# Worked variants: an antibody Fv against an SRPBCC domain-containing protein

The target is an SRPBCC domain-containing protein from Microbacteriaceae. Proteins of this superfamily typically share a fold built around a deep, largely hydrophobic cavity. The binder is an antibody Fv with a heavy chain (HC) and a light chain (LC), and residues are numbered sequentially along each chain. Every structure and every binding outcome below is computed; none has been measured.

Target sequence: MRLTFSASRTLPASAERVWQLLTEPEQFAVWFGTDQVAVPLDELEMDVRPGGKMRATMRLPGGGEIRWRGVYVEVRAPEFLSMGLSDQPDDDLGVPIEFSLDTVVGGTRLTIVQDRGGFSDEQVERTIAGYGSFLETMDRMLASG

Starting design, HC then LC: VH: QVQLVQSGAEVKKPGSSVKVSCKASGGTSSIPIVSWVRQAPGQGLEWMGWINTVVDKTNYAQKFQGRVIITADESSNTAYMELNSLKSEDTAVYYCAKALVIPGFRPKSPALVAFDIWGQGTMVTVSS VL: DIVLTQTPLSLPVSLGDQASISCRSSQSLLDDDGSSDLHWYLQKPGQSPKLLIYKASNRFSGVPDRFSGSGSGTDFTLKISRVEAEDLGVYFCSQFSFSKPMTFGAGTKLELK

Structure prediction before any mutation:
């Protein structure tokens, strides 16, 4: 049996507009960094197609870095995106993270689903909180524009 | 840059309640984790509890269980801490703080969980 | 609860001195990525705490490089290579996890001799 966890938010925009946040580097970099870390565009690579590669760097306060690598698995614009993602250079990417976009009253419900795998309860809570930060940032980006 | 702005100082009588607000502003104003910490005059820091606003989960220090209520209003980016049945030993400066949190995409991925931004503090004085 | 023991509790210095503050945890603070969930704060007189060092050794934005943190697991040290007047105040170590109460050391007051 495979356990998952998820975070979701209804965003005040069309699915196509939310899809641009997920797939266009200049927009991705803003919400992936929130207001806390930098995601430099010159280190961001997003080949959004099945089998396409993703690379991103988060520059932490004070100069630390997290280097992400990923592979897109399913790309069904504007409704569904899945990708493997890891900051470990030799790790397999595991079960893909899934992004689902559903048209609802008030806009688009974006749901992020992740396999629990070997995550502790603590890691699940941290990850859900982090996804909440991403989703709130997306909401603010859409509300201002 | 995000700032946390707390409500103003309060003077309360024993047995009453206080509700302190903590509003995030600036940047994206995302505050998924907010912690409340108090400091009695001349004393160290004492954790009261935290809220995860994404799943509406709270965790309270055992000392305050039953007297503290931590809530949040996402629409206004404001967290609240209510302390009931006040006593003179509850006289303190009350701080809110937000966490810096990064999702872990793999079990060994880094998750940076530090309280990086603190509010200015709210003095609550409990006297007869 | 995880107990953090700071030593010394009071550290009188002259400006220009090197200062060293210790924090010992009753339990290991190692996270799954090999880092330690120990953080250092400075509270200057009349101010709220400010984050100095996160994850044992990483300086927060705007923190001068005369501050350094070291240690892993249970034993941690904060060093100031040359104390300046703006460094005076109370230093706290802290730990946080979602599964356990957040705790603080008792504080170390850095003050002039």
């Amino acid at each position: 049996m495979r356990l998952t966890f998820s975070a979701s938010r209804t965003l005040p925009a069309s699915a196509e507009r939310v899809w641009q946040l997920l797939t266009e580097p200049e927009q991705f970099a803003v919400w992936f960094g929130t207001d806390q870390v930098a995601v430099p565009l010159d280190e961001l690579e997003m080949d959004v197609r099945p089998g396409g590669k993703m690379r991103a760097t988060m520059r932490l306060p004070g100069g630390g870095e997290i280097r992400w690598r990923g592979v897109y698995v399913e790309v069904r614009a504007p409704e569904f995106l899945s990708m493997g993602l890891s900051d470990q250079p030799d790790d397999d990417l595991g079960v893909p993270i899934e992004f689902s976009l559903d048209t609802v009253v008030g806009g688009t419900r974006l749901t992020i689903v992740q396999d629990r795998g070997g995550f502790s309860d603590e890691q699940v809570e941290r990850t859900i909180a982090g996804y909440g930060s991403f989703l709130e940032t997306m909401d603010r980006m859409l509300a201002s524009g | 840059q995000v700032q946390l702005v707390q409500s103003g100082a309060e003077v309360k009588k024993p047995g009453s309640s206080v509700k302190v607000s903590c509003k995030a502003s600036g940047g994206t104003s995302s505050i998924p984790i907010v912690s409340w910490v108090r400091q009695a005059p001349g004393q160290g820091l004492e954790w009261m509890g935290w809220i995860n606003t994404v799943v509406d989960k709270t965790n309270y220090a055992q000392k305050f269980q039953g007297r503290v209520i931590i809530t949040a209003d996402e629409s206004s980016n404001t967290a609240y801490m209510e302390l009931n049945s006040l006593k003179s030993e509850d006289t303190a400066v009350y701080y809110c703080a937000k966490a810096l949190v990064i999702p872990g995409f793999r079990p060994k991925s880094p998750a940076l969980v530090a309280f990086d931004i603190w509010g200015q503090g709210t003095m609550v004085t409990v006297s007869s | 609860d995880i107990v953090l023991t700071q030593t010394p509790l009071s550290l009188p210095v002259s400006l220009g001195d090197q200062a060293s503050i210790s924090c010992r945890s009753s339990q290991s603070l190692l996270d799954d990525d090999g880092s330690s969930d120990l953080h250092w704060y400075l509270q200057k007189p009349g101010q709220s705490p400010k984050l100095l060092i996160y994850k044992a050794s990483n300086r927060f934005s705007g923190v001068p490089d005369r501050f350094s943190g070291s240690g892993s697991g249970t034993d941690f040290t904060l060093k100031i290579s040359r104390v300046e007047a703006e460094d005076l105040g109370v230093y706290f170590c802290s730990q946080f996890s979602f599964s356990k109460p957040m705790t603080f050391g008792a504080g170390t007051k850095l003050e002039l001799k």

In the starting model, the long CDR-H3 does most of the work. HC F105 sits among the target's F32, W68, L85, I97 and Y131, while HC R106 pairs with the target's D91. CDR-H1 and CDR-H2 lie along the target helix that runs from E125 to R140, where HC K57 forms a salt bridge with the target's E125. The LC covers a smaller patch around the target's P61, E122 and R126. Each variant is compared with the current lead, which at first is this design.

## 1. HC N52R, A111G, L112I and V113D

After N52R in CDR-H2 and A111G, L112I and V113D in CDR-H3, does the binder bind the target more or less avidly?

Prediction: Less avidly, it seems, and by a wide margin. The starting design remains the current lead. R52 gains a salt bridge with the target's E125, but HC K57 loses its own. D113 pairs with the target's R126, G111 loses most of A111's packing there, and I112 still packs on the target's L60. The new charge pairs do not explain so large a loss, and four substitutions together leave the cause open.

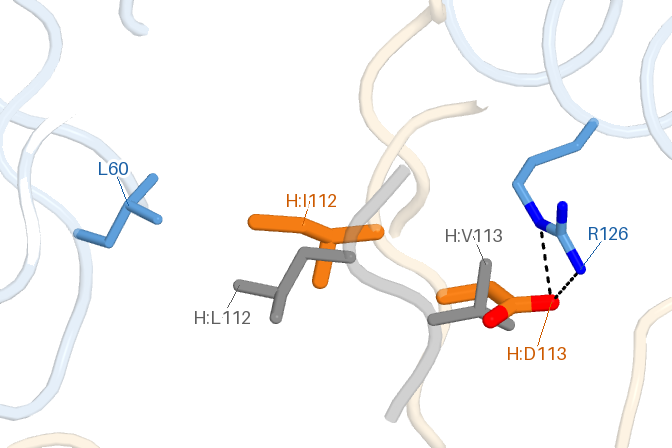
Close-up of HC V113D and L112I near the target's L60 and R126, with old side chains gray, new ones orange and target residues blue. These views use one predicted model apiece and draw its polar contacts as dashes; the text follows the consensus of the predictions, so the two can differ.

## 2. HC P107N

Is this binder improved by P107N, a single substitution in CDR-H3?

Prediction: It appears not; binding worsens, and the current lead stays. P107 packs on the target's G118 and F119, and its backbone hydrogen-bonds to the target's Q123. N107 loses that hydrogen bond and keeps only slight contact with the target's Q88, D91 and F119. A likely reason is that a polar side chain is a poorer partner for F119 than proline is.

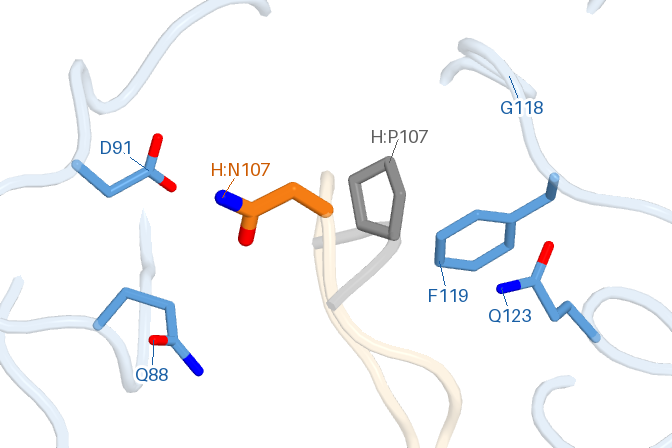
Close-up of HC P107N with the target's Q88, D91, G118, F119 and Q123.

## 3. HC P103A

Does P103A, also in CDR-H3, improve complementarity at the interface with the target?

Prediction: No, binding worsens, and the current lead is unchanged. P103 packs on the target's T127, G130, Y131 and F134. A103 still reaches the last three but loses T127. The smaller side chain probably buries less surface against this helix.

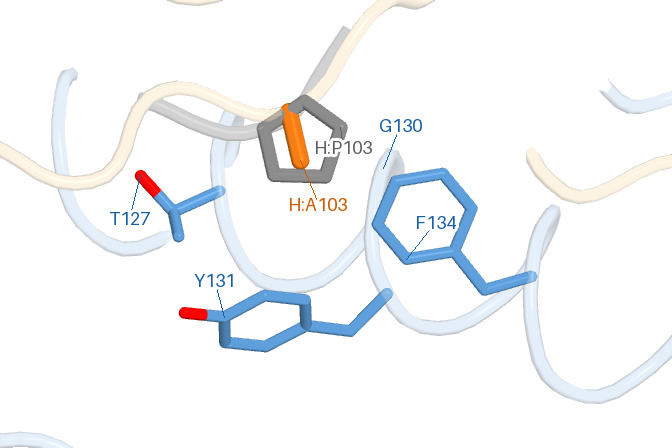
Close-up of HC P103A with the target's T127, G130, Y131 and F134.

## 4. HC N52R

After N52R alone, in CDR-H2, does the binder bind the target more or less avidly?

Prediction: More avidly, it seems, so this variant becomes the current lead. N52 makes only slight contact with the target's E125 and A129, whereas R52 forms a salt bridge with E125. Opposite charges plausibly account for the gain. The result also suggests that N52R is not what sinks variant 1, where it arrives with three CDR-H3 changes.

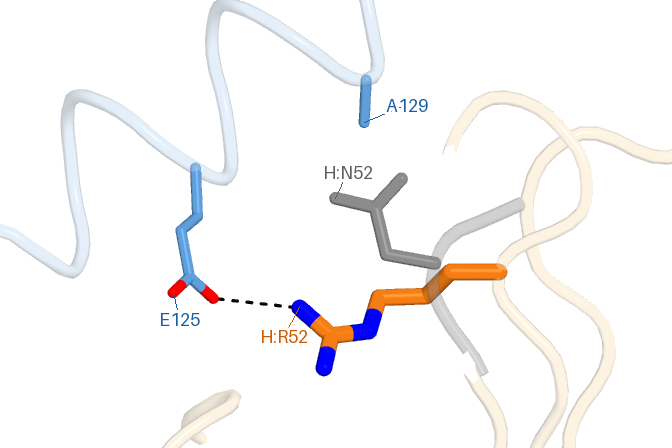
Close-up of HC N52R with the target's E125 and A129.

## 5. HC P32R, G104L, R106W and S109N

Is this binder improved by P32R in CDR-H1 together with G104L, R106W and S109N in CDR-H3?

Prediction: It appears not; binding worsens greatly, and the N52R design stays in the lead. In that lead, P32 packs on the target's S133, the backbone of G104 hydrogen-bonds to Q114 and T127, R106 forms salt bridges with D91 and D92, and S109 hydrogen-bonds to S86 and D87. The variant's own placement is too uncertain for its new contacts to be read. R106W does remove a positive charge that faces two target acids, which may contribute, but the four effects cannot be separated.

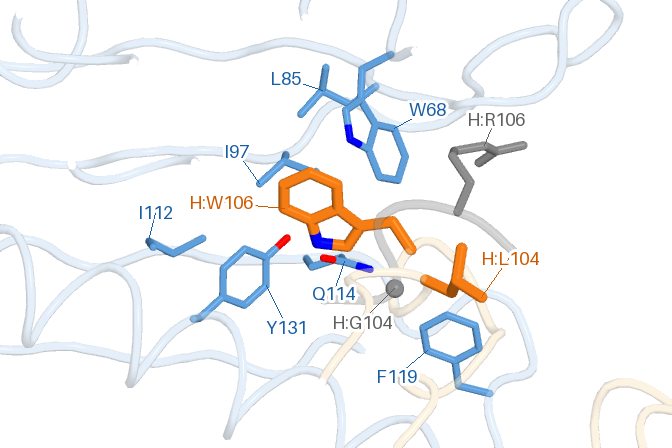
Close-up of HC R106W and G104L, with the variant laid onto the earlier design's pose, near the target's W68, L85, I97, I112, Q114, F119 and Y131.

## 6. HC S30N, P32F, R52N and S109T

Does the set S30N and P32F in CDR-H1, R52N in CDR-H2 and S109T in CDR-H3 improve complementarity at the interface with the target?

Prediction: No, binding worsens by a large margin, and the current lead holds. N52 gives up the salt bridge with the target's E125. N30 loses hydrogen bonds to D35 but packs on E136, which F32 also reaches while keeping S133. T109 still hydrogen-bonds to D87 but no longer to S86. Losing the charge pair at E125 probably contributes, in line with variant 4, though the other three changes may matter too.

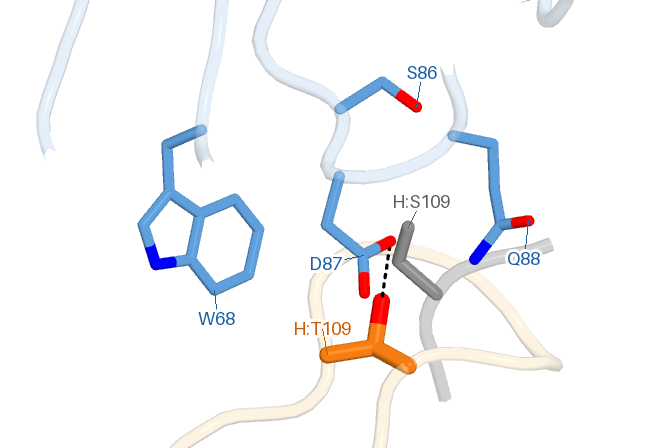
Close-up of HC S109T with the target's W68, S86, D87 and Q88.

## 7. HC I33V, L100F and A111G, with LC S99T

After I33V in CDR-H1, L100F and A111G in CDR-H3, and S99T in CDR-L3, does the binder bind the target more or less avidly?

Prediction: More avidly, it seems, and all four substitutions carry forward in the new current lead. F100 packs on the target's P61 as well as Q36, where L100 reaches only Q36. LC T99 hydrogen-bonds to E122, which S99 hardly meets. V33 touches A129 as lightly as I33 does, and G111 gives up A111's packing on R126 and backbone hydrogen bond to Q123. The larger aromatic ring at 100 may help, but no single substitution can claim the gain.

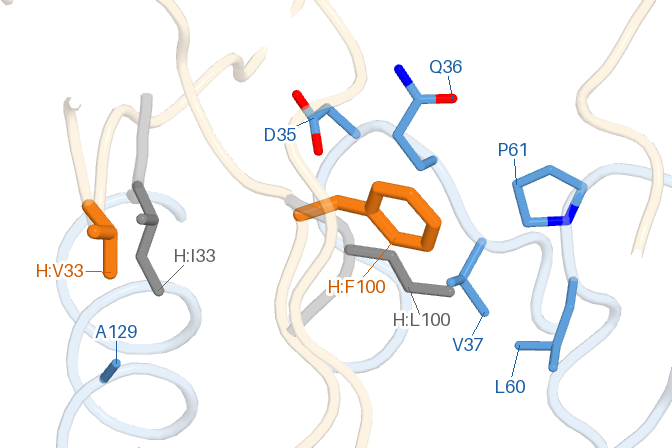
Close-up of HC L100F and I33V with the target's D35, Q36, V37, L60, P61 and A129.

## 8. HC V54A

Is this binder improved by V54A in CDR-H2?

Prediction: It appears not; nothing much changes, and the current lead stays. V54 packs on the target's G132, and A54 makes no steady contact with the target. The small cost suggests that this packing contributes little.

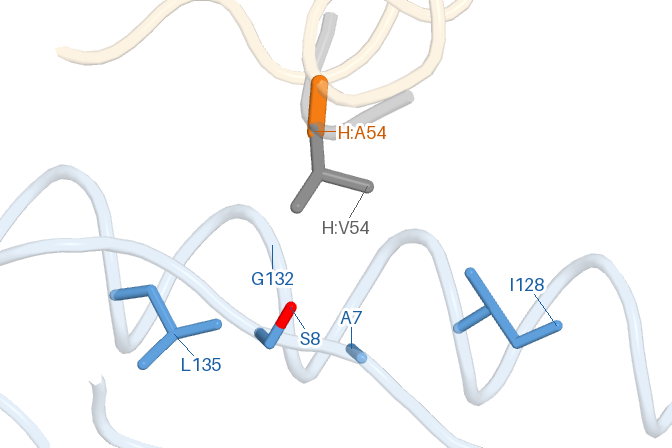
Close-up of HC V54A with the target's A7, S8, I128, G132 and L135.

## 9. HC P107H

Does P107H in CDR-H3 improve complementarity at the interface with the target?

Prediction: No, binding worsens, this time by a large margin, and the current lead stays. Yet H107 keeps everything P107 has: packing on the target's G118 and F119, and the backbone hydrogen bond to Q123. Farther away, the backbone hydrogen bond from HC I31 to E136 disappears. The contacts at 107 do not explain the loss.

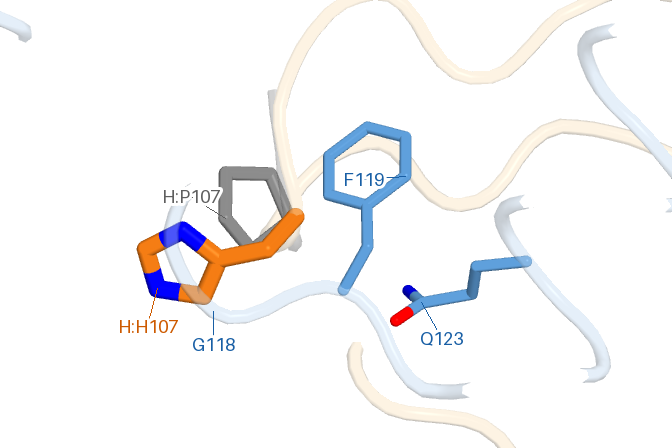
Close-up of HC P107H with the target's G118, F119 and Q123.

## 10. HC D116H

After D116H, near the end of CDR-H3, does the binder bind the target more or less avidly?

Prediction: Apparently neither; binding looks about the same, and the current lead is kept. D116 hydrogen-bonds to the target's Q36 but lies close to D35, another negative charge. H116 keeps the bond to Q36 and removes that clash of charges. Any relief may be offset by HC I102, which loses its packing on M58 and I66.

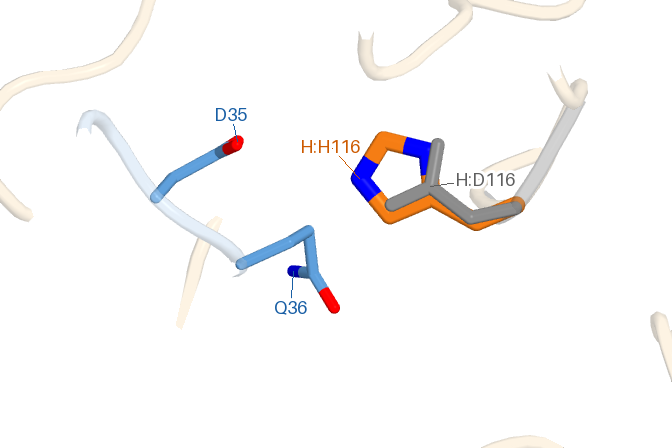
Close-up of HC D116H with the target's D35 and Q36.

## 11. HC P110A

Is this binder improved by P110A in CDR-H3?

Prediction: It appears not; binding worsens greatly, and the current lead stays. P110 has no steady contact with the target in this lead, and A110 only grazes I66, W68, D87 and R126. Direct contacts therefore do not explain the loss. Proline is the more rigid residue, so a change in the loop itself is possible, but that remains a guess.

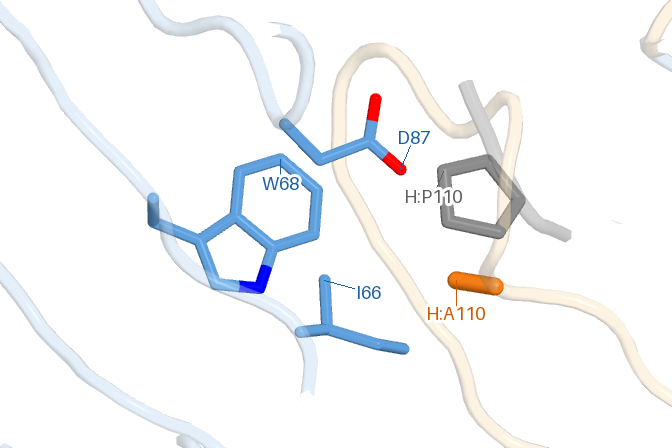
Close-up of HC P110A with the target's I66, W68 and D87.

## 12. HC G104N

Does G104N in CDR-H3 improve complementarity at the interface with the target?

Prediction: Yes, binding improves, and G104N joins the current lead. G104 makes only slight contact with the target's Q114, F119 and T127. N104 packs on F119 and Q123, hydrogen-bonds to R126, and makes a backbone hydrogen bond to T127. The gain plausibly comes from giving a bare position a polar side chain that can engage R126.

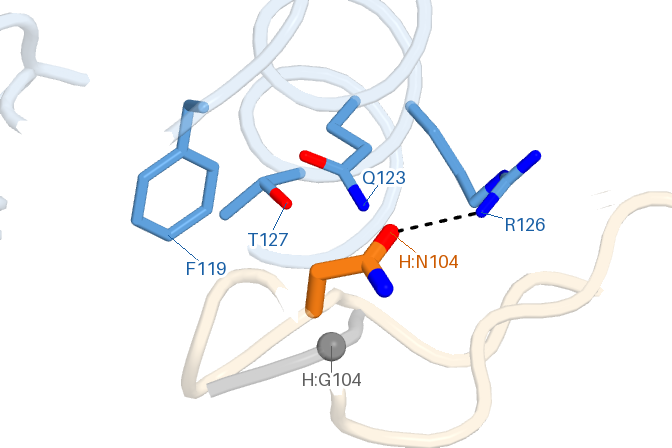
Close-up of HC G104N with the target's F119, Q123, R126 and T127.

## 13. HC I102M and G111R, with LC S61Y and S97G

After I102M and G111R in CDR-H3, S61Y in CDR-L2 and S97G in CDR-L3, does the binder bind the target more or less avidly?

Prediction: Less avidly, it seems, and by a wide margin, so the current lead stays. I102 packs on the target's M58, L60 and I66, while M102 keeps only M58. R111 finds no steady contact, and LC G97 loses S97's hydrogen bond to E122. LC Y61 does pack on P61. The lost hydrophobic packing at 102 may matter, but the four substitutions are not separated.

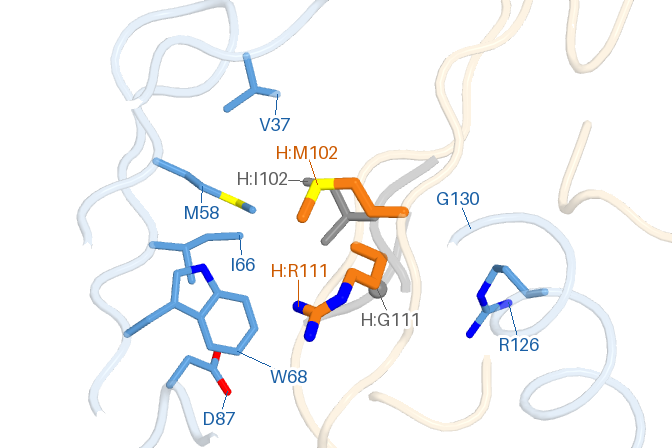
Close-up of HC I102M and G111R with the target's V37, M58, I66, W68, D87, R126 and G130.

## 14. HC V54S

Is this binder improved by V54S in CDR-H2?

Prediction: It appears not; binding stays about the same, and so does the current lead. V54 packs on the target's I128 and G132, and S54 holds neither. As with V54A, losing this packing seems to cost little.

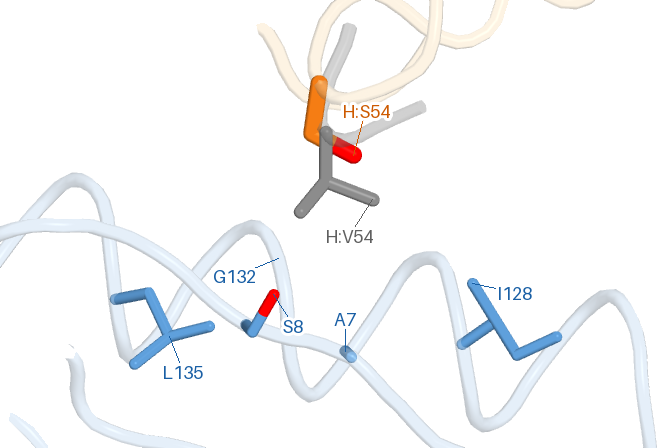
Close-up of HC V54S with the target's A7, S8, I128, G132 and L135.

## 15. HC V101T, P107A and I117Y, with LC Y54F

Does the set V101T, P107A and I117Y in CDR-H3, with Y54F in the LC framework, improve complementarity at the interface with the target?

Prediction: No, binding worsens, and the current lead stays. T101 packs only on the target's A129, where V101 also covers R126 and G130. A107 keeps F119 and the backbone hydrogen bond to Q123 but loses G118. Y117 gains a hydrogen bond to Q36, while LC F54 loses one to the backbone of P61. The more polar threonine may suit the helix less well, though the blame cannot be assigned.

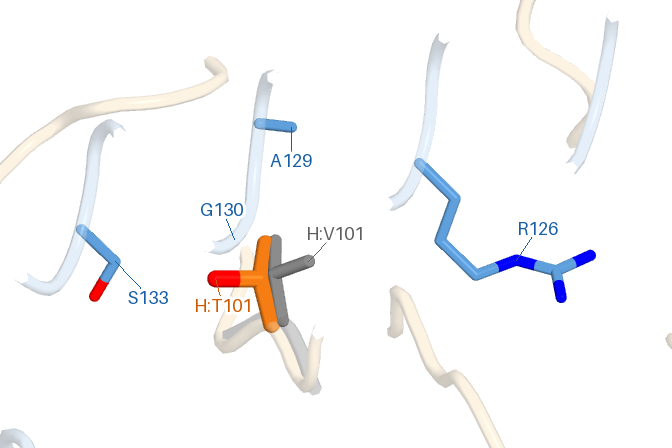
Close-up of HC V101T with the target's R126, A129, G130 and S133.

## 16. HC S29I

After S29I in CDR-H1, does the binder bind the target more or less avidly?

Prediction: Apparently neither; binding looks about the same, and the current lead stands. S29 only grazes the target's R140, and I29 only grazes R140 and D35. A larger hydrophobic side chain probably gains little where there is so little to pack against.

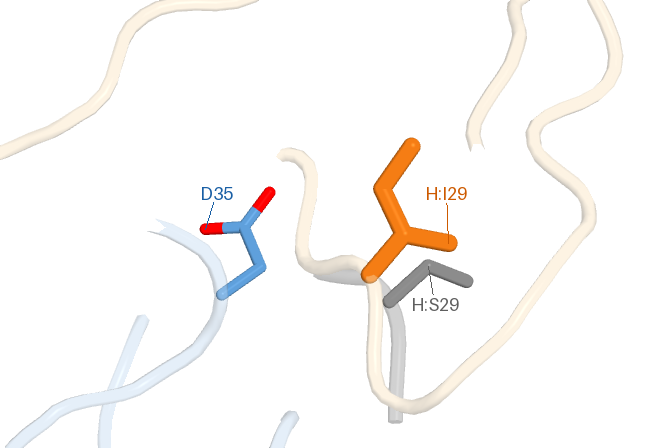
Close-up of HC S29I with the target's D35.

## The final design

The best design is the lead from variant 12. It carries HC N52R, I33V, L100F, A111G and G104N, with LC S99T, and is predicted to bind far better than the starting design.

Final design, HC then LC: VH: QVQLVQSGAEVKKPGSSVKVSCKASGGTSSIPVVSWVRQAPGQGLEWMGWIRTVVDKTNYAQKFQGRVIITADESSNTAYMELNSLKSEDTAVYYCAKAFVIPNFRPKSPGLVAFDIWGQGTMVTVSS VL: DIVLTQTPLSLPVSLGDQASISCRSSQSLLDDDGSSDLHWYLQKPGQSPKLLIYKASNRFSGVPDRFSGSGSGTDFTLKISRVEAEDLGVYFCSQFSFTKPMTFGAGTKLELK

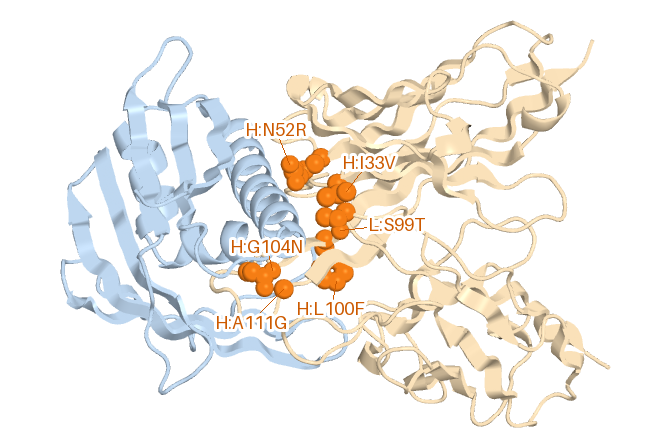
The whole final complex, with the target in pale blue, the binder in pale orange, and the side chains that differ from the start as orange spheres.

## What this target wants from a binder

The predictions favor a CDR-H3 that fills the target's hydrophobic surfaces. In the final model, HC F105 sits among F32, W68, L85, I97, Y131 and F134, and I102 packs on M58, L60 and I66. An aromatic residue at HC 100, against Q36 and P61, belongs to a winning set but is never tested alone.

Charge should be matched to the target. Arginine at HC 52, facing E125, has the clearest support, since it helps on its own. HC R106, beside D91 and D92, also looks worth keeping, although its replacement is tried only among other changes. At HC 104, asparagine near R126 and T127 beats glycine, while leucine appears only in a failed group.

Prolines in CDR-H3 deserve caution. Alanine at 103 or 110 is predicted to weaken binding, as are asparagine and histidine at 107; alanine at 107 appears only in a losing set. The contacts explain some of these losses but not those from P107H or P110A.

On the LC, threonine at 99 hydrogen-bonds to E122 within a winning set, and S97, also bonded to E122, is best left alone until tested singly. HC 29, 54 and 116 tolerate the changes tried, so they offer freedom more than gain. The things to avoid are giving up the charge pair at E125, trimming hydrophobic contacts in CDR-H3, and assuming that preserved contacts guarantee preserved binding.